Designing a minibinder against a Bartonella ribbon-helix-helix protein

An arginine on an exposed strand of this ribbon-helix-helix domain-containing protein offered a binder both backbone hydrogen bonds and a positive charge. Beside the strand lay a helical surface with hydrophobic and basic side chains. All structures and binding effects here were model predictions, and experiments might disagree.

Target sequence: MHENNPIDWKKAVPRKISVRIGGHTTSVSLEQPFLDILKAIARKKGQSLAFIITDFDSKRPQKASLSASLRVYALQYVLTQRL

Starting binder, 94 residues: MTIEEFVEKEKERLQKKYPNKKVTVEKIEVIEKSGKEYVAYYFKIEGVKYPLGHDLAYFKNGKLYDISEILMPYSEEDIEEELELMKKQIRQLP

This is the structural model for those sequences.
């Protein structure tokens, strides 16, 4: 059982991020690997992580979760990234 | 209002919100771009769930147009990196 761990379970613990834009407050819950990928995207684009989160919040339709949107974005980046 | 007046008012607002905590406003960066002034700053509130936070304020002609704030459990290295990215982002604006 212990000898065959499929993942590092510590990386599956979500971290809460609270964001305020003007008078609007929202929160996102992301696991560290997604945060790490979003930070890598931020470095490549020359944009802060705060901007990426607020930009997604401003553009997302009401039905789309901000957390889920950011996870999908991180996944799409990795799947298209060769180097 | 001036950027200095804005920062002092933000420090007072945060101190009133957390009267029994030490509040500091740190890493104040001002970048002028295309007739706009951008102010990035970080604040620290000892003893709260999110001890480090940051804000970005946008001024045009001395008027505040937008403010955004993010609270997360940042390390000091994360805050330095985020500040550098904010500056880089502002320099890339038209």

The binder paired its fourth strand with the target strand around R20 and laid its second helix against target residues K39 to F51. Each round made replacements in the baseline, the best binder so far, and was compared with it.

1. The replacements were Y to D at position 50, M to Y at 72 and L to D at 85. Y50 had touched target K16; M72, target I17, L35 and L49; and L85, target A42 and G46 to S48. Predicted affinity decreased. No reliable pose emerged, perhaps because charges and a bulky ring displaced nonpolar contacts.

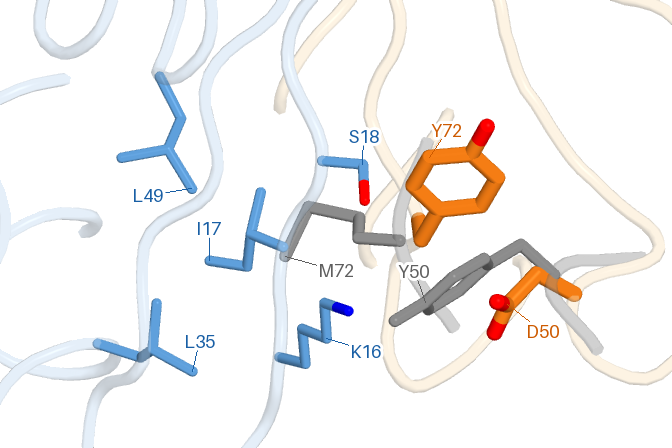
Positions 72 (M to Y) and 50 (Y to D), overlaid on the earlier pose near target K16, I17 and L49, with old side chains gray, new ones orange and target residues blue. These views use one predicted model apiece and draw its polar contacts as dashes; the description keeps to bonds found in a majority of the models.

2. In the second helix came K to W at position 88 and Q to N at 89. K88 had rested on target G46, while Q89 touched target Q47 and F51 and hydrogen-bonded to the S48 backbone. The modelled interaction got weaker. The binder could not be placed confidently; asparagine may have been too short, or tryptophan too large.

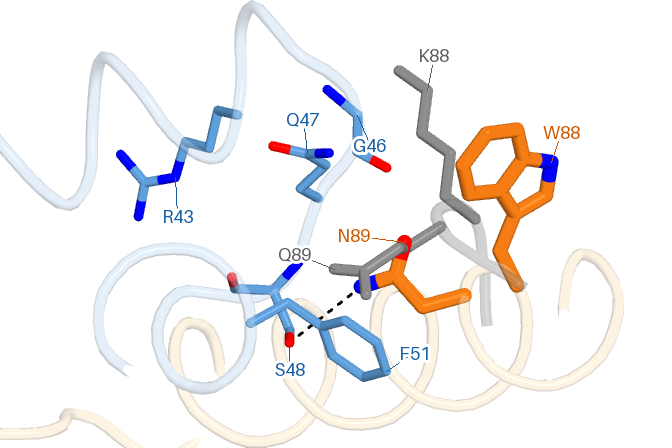
Positions 89 (Q to N) and 88 (K to W) near target G46, S48 and F51.

3. This round combined Y to Q at position 50, I to Q at 67 and L to V at 71. Y50 had touched target K16, while I67 and L71 paired with the backbones of target G22 and S18. A predicted gain made this the baseline. Q50 had no steady contact, but both pairings survived, Q67 hydrogen-bonded to target R20 and V71 packed against S18. Either addition could have helped.

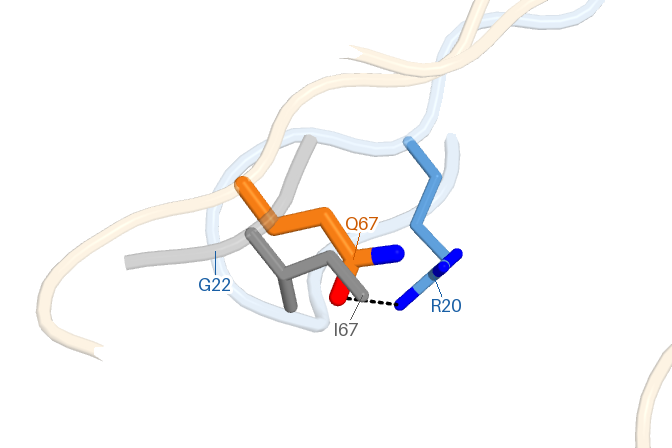
Position 67 (I to Q) with target R20 and G22.

4. Next came R to E at position 13 and E to D at 82. R13 had lain against the like-charged target R20, and E82 had hydrogen-bonded to the backbone of target L49 and A50. The predicted loss was large, leaving no dependable pose. Removing a repulsion should have been favorable, so suspicion fell on aspartate's shorter reach.

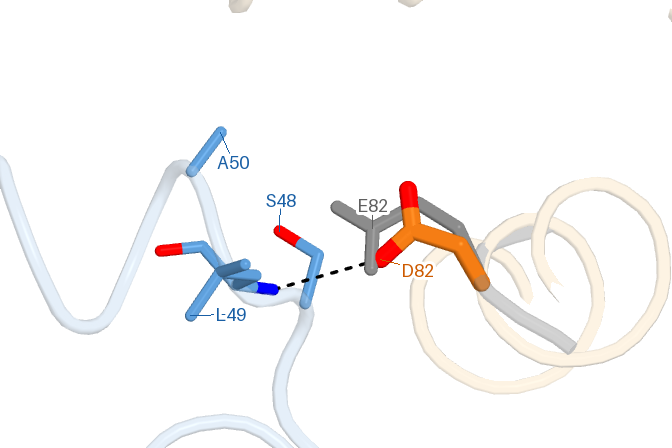
Position 82 (E to D) with target S48, L49 and A50.

5. The replacements were F to Y at position 6, A to V at 40, Y to I at 65 and V to M at 71. Only V71 had steadily contacted the target, at S18. Predicted affinity increased, and all four were kept. M71 retained just the backbone pairing, Q67 gained contacts with target G22, and K88 left target G46. Subtle changes within the binder's fold may have contributed.

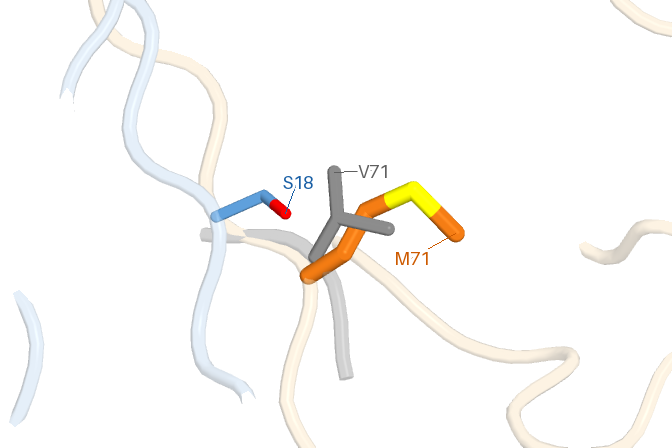
Position 71 (V to M) with target S18.

6. S to I at position 68 accompanied L to F at 83. S68 had only grazed target R20 and I21, and L83 had no steady contact. The variant was a better predicted binder and became the baseline. I68 nestled against target V19, I21, A50, I53 and T54, while F83 stayed off the interface. Covering this largely hydrophobic patch was the likeliest benefit, though it was not tested alone.

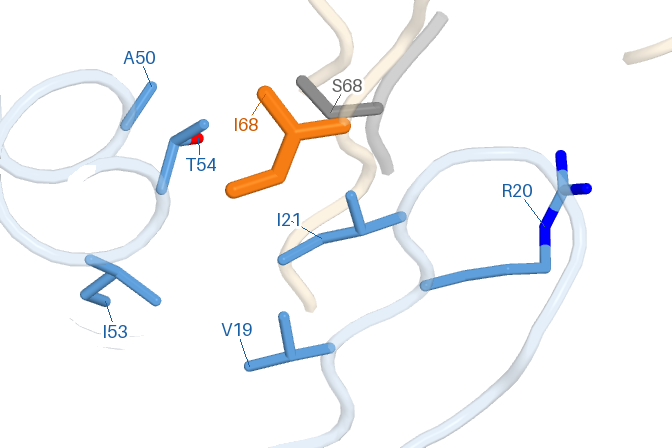
Position 68 (S to I) among target V19, I21, A50, I53 and T54.

7. The sole replacement was D to N at position 66, where aspartate had brushed target I21 and G22. The modelled interaction got stronger, and N66 was carried forward. It hydrogen-bonded to the G22 backbone, plausibly because an amide can donate a hydrogen bond where a carboxylate cannot.

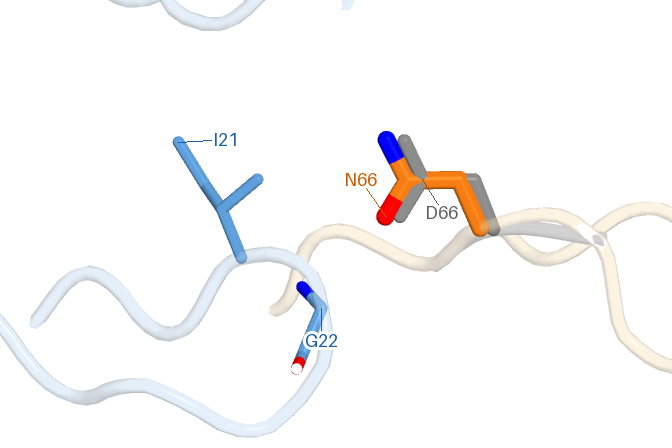
Position 66 (D to N) with target I21 and G22.

8. N to M at position 66 came with E to Q at 69. N66 had bonded to target G22, and E69 had both backbone pairing and a salt bridge with target R20. Predicted affinity decreased sharply. M66 made no steady contact and Q69 kept only the pairing, so the loss of both polar side-chain interactions probably mattered.

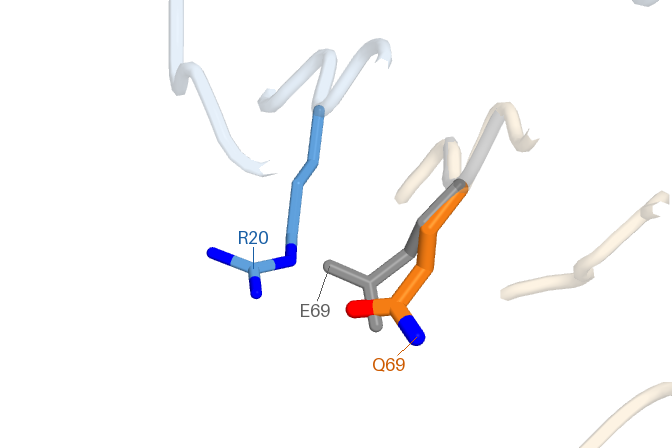
Position 69 (E to Q) with target R20.

9. This round tried E to R at position 69, M to F at 71, M to R at 72 and L to T at 93. The old residues had contacted, respectively, target R20; S18; I17, L35 and L49; and F51. The result was a much poorer predicted binder. F71 packed against S18, but R69 lost the salt bridge, and R72 and T93 lost their contacts. Forfeiting charge pairing and hydrophobic cover together likely explained it.

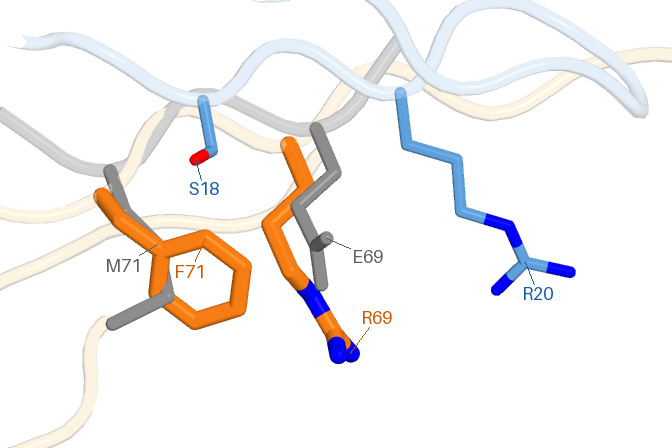
Positions 69 (E to R) and 71 (M to F) with target S18 and R20.

10. The replacements were P to G at position 51, H to A at 54 and L to I at 56. P51 had no steady contact, H54 skimmed target A50, and L56 touched target F51. Predicted affinity increased, giving a new baseline. None of the new residues steadily touched the target. E69 gained packing against target R20, and I70 against I17 and V19, although N66 and Q67 each lost a bond to target G22. The binder's strand may have settled differently.

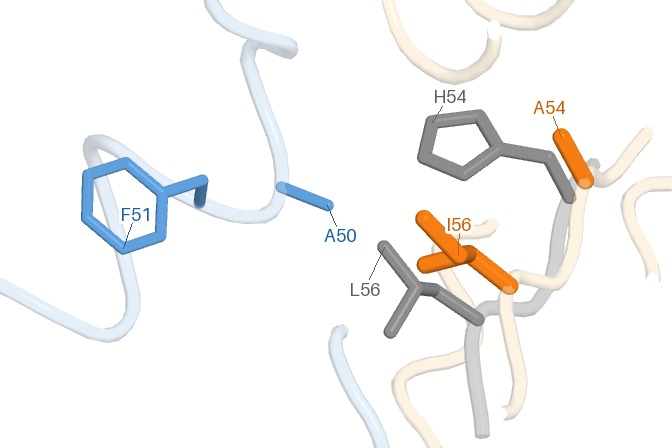
Positions 56 (L to I) and 54 (H to A) near target A50 and F51.

11. Q to Y at position 50 joined Q to W at 67, I to V at 70 and M to S at 71. Q50, Q67 and M71 had bonded to the backbones of target K16, G22 and S18, while I70 touched target I17, V19, L49 and A50. The modelled interaction got much weaker. Y50, W67 and S71 all maintained bonds to those backbones, but V70 reached only A50, suggesting that lost hydrophobic packing was costly.

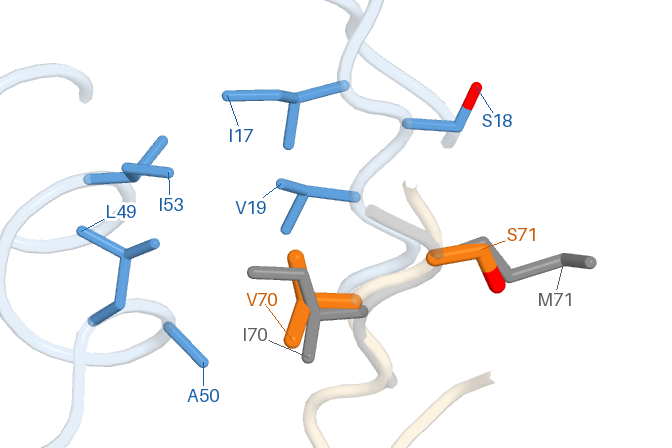
Positions 70 (I to V) and 71 (M to S) near target I17, S18, V19, L49 and A50.

12. Here the replacements were E to K at position 69, M to L at 71, E to D at 82 and Q to L at 89. The old residues had bonded, respectively, to target R20; S18; L49 and A50; and S48. A large predicted loss followed, with no trustworthy pose. Reversing a charge, shortening an acid and removing an amide could each have disrupted a polar anchor.

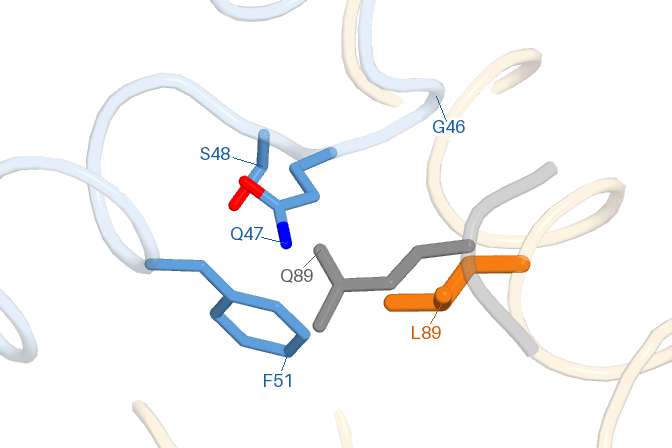
Position 89 (Q to L) with target Q47, S48 and F51.

13. This round made E to W at position 10, R to Y at 13 and E to D at 81. E10 and E81 had formed salt bridges with target R20 and R43, and R13 had leaned on R20. Predicted affinity decreased. W10 packed against R20, Y13 lost contact, and D81 switched to target K39. The new contacts apparently did not make up for the original bridges.

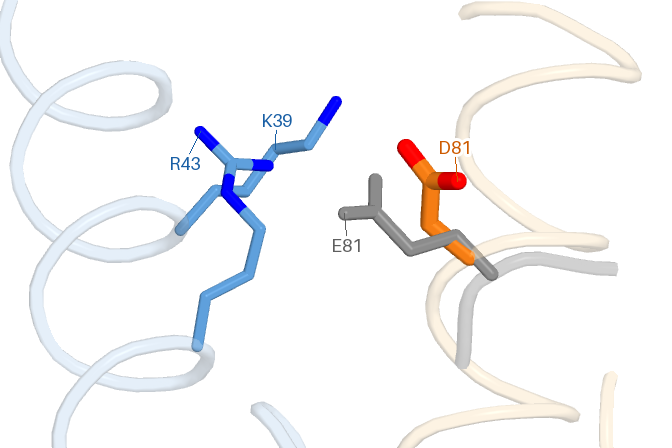
Position 81 (E to D) with target K39 and R43.

14. E to W at position 82 was tested alone. E82 had packed against target S48 and L49 and bonded to the L49 and A50 backbone. The modelled interaction got far weaker. W82 touched only L49, and binder I70 and L85 each lost a contact. Glutamate probably capped the start of this target helix by accepting hydrogen bonds from backbone NH groups, which tryptophan's ring could not do.

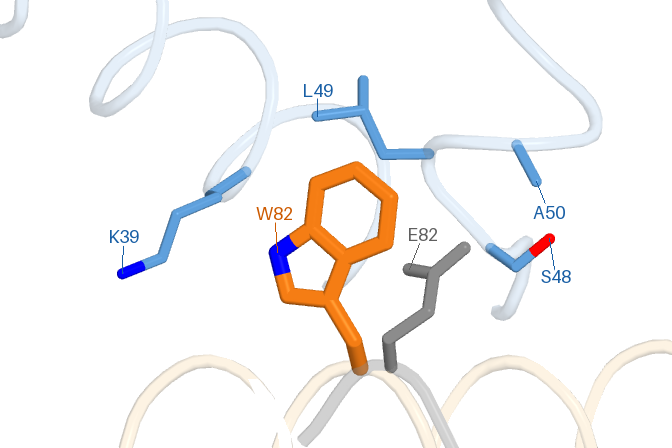
Position 82 (E to W) with target S48, L49 and A50.

15. Q to V at position 67 came with K to N at 88 and Q to T at 92. Q67 had bonded to target G22, K88 had touched target G46, and Q92 had bonded to the backbone of target K45 and G46. This was a poorer predicted binder. V67 paired with G22 and N88 bonded to G46, but T92 lost contact, perhaps being too short. New contacts elsewhere left the cause uncertain.

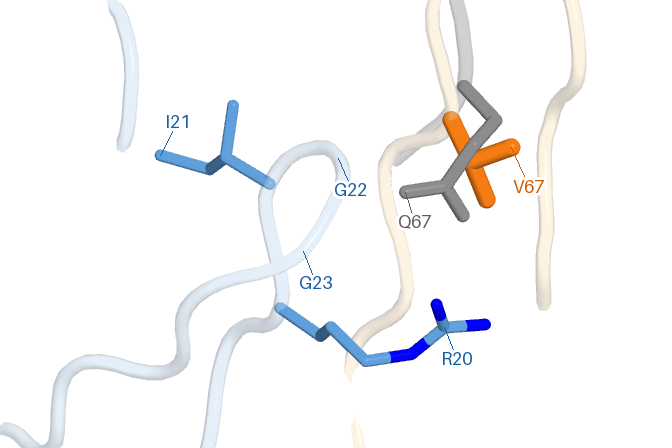
Position 67 (Q to V) near target R20 and G22.

16. The replacements were E to R at position 69, E to M at 81 and Q to M at 89. The glutamates had formed salt bridges with target R20 and R43, and Q89 had hydrogen-bonded to target S48. Predicted affinity decreased. R69 kept its backbone pairing but set like charges together, M81 scarcely reached R43, and M89 packed against target Q47 and F51 without bonding to S48. Packing alone seemed a poor substitute for polar partners.

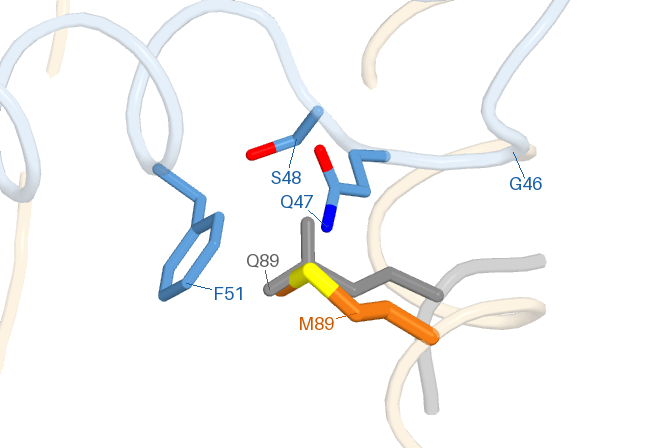
Position 89 (Q to M) with target Q47, S48 and F51.

The best design was the round 10 baseline, which accumulated the replacements of rounds 3, 5, 6, 7 and 10. It was a far better predicted binder than the start, with a confidently modelled interface.

Final binder: MTIEEYVEKEKERLQKKYPNKKVTVEKIEVIEKSGKEYVVYYFKIEGVKQGLGADIAYFKNGKLINQIEIMMPYSEEDIEEEFELMKKQIRQLP

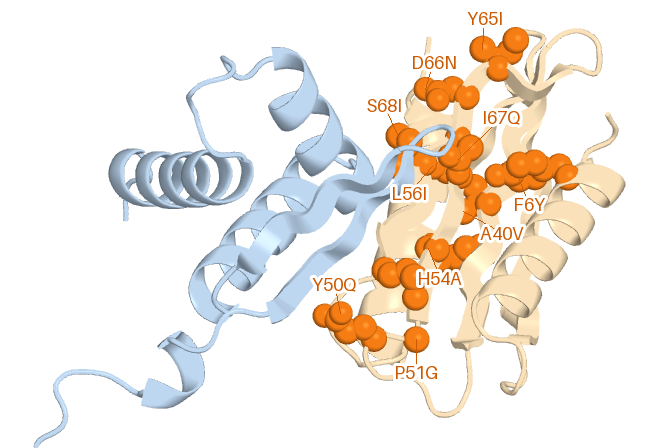
The final complex, with the target pale blue, the binder pale orange and side chains that differ from the start as orange spheres.

For this target, the predictions favored a binder strand paired with target S18 and R20, with isoleucines at binder positions 68 and 70 covering the hydrophobic patch beside it and M72 on target I17. They favored acids at binder positions 10, 69, 78 and 81, facing target R20, K39 and R43, and neutral amides at 66 and 67, near target G22. In the second helix, they favored glutamate at 82 for the target's L49 and A50 backbone, leucine at 85, and glutamines at 89 and 92 to reach target K45 to S48.

The predictions argued most directly against tryptophan at binder position 82. They also disfavored losing the acid at 69, shrinking I70, or shortening the helix's polar side chains, though those replacements were tested only alongside others.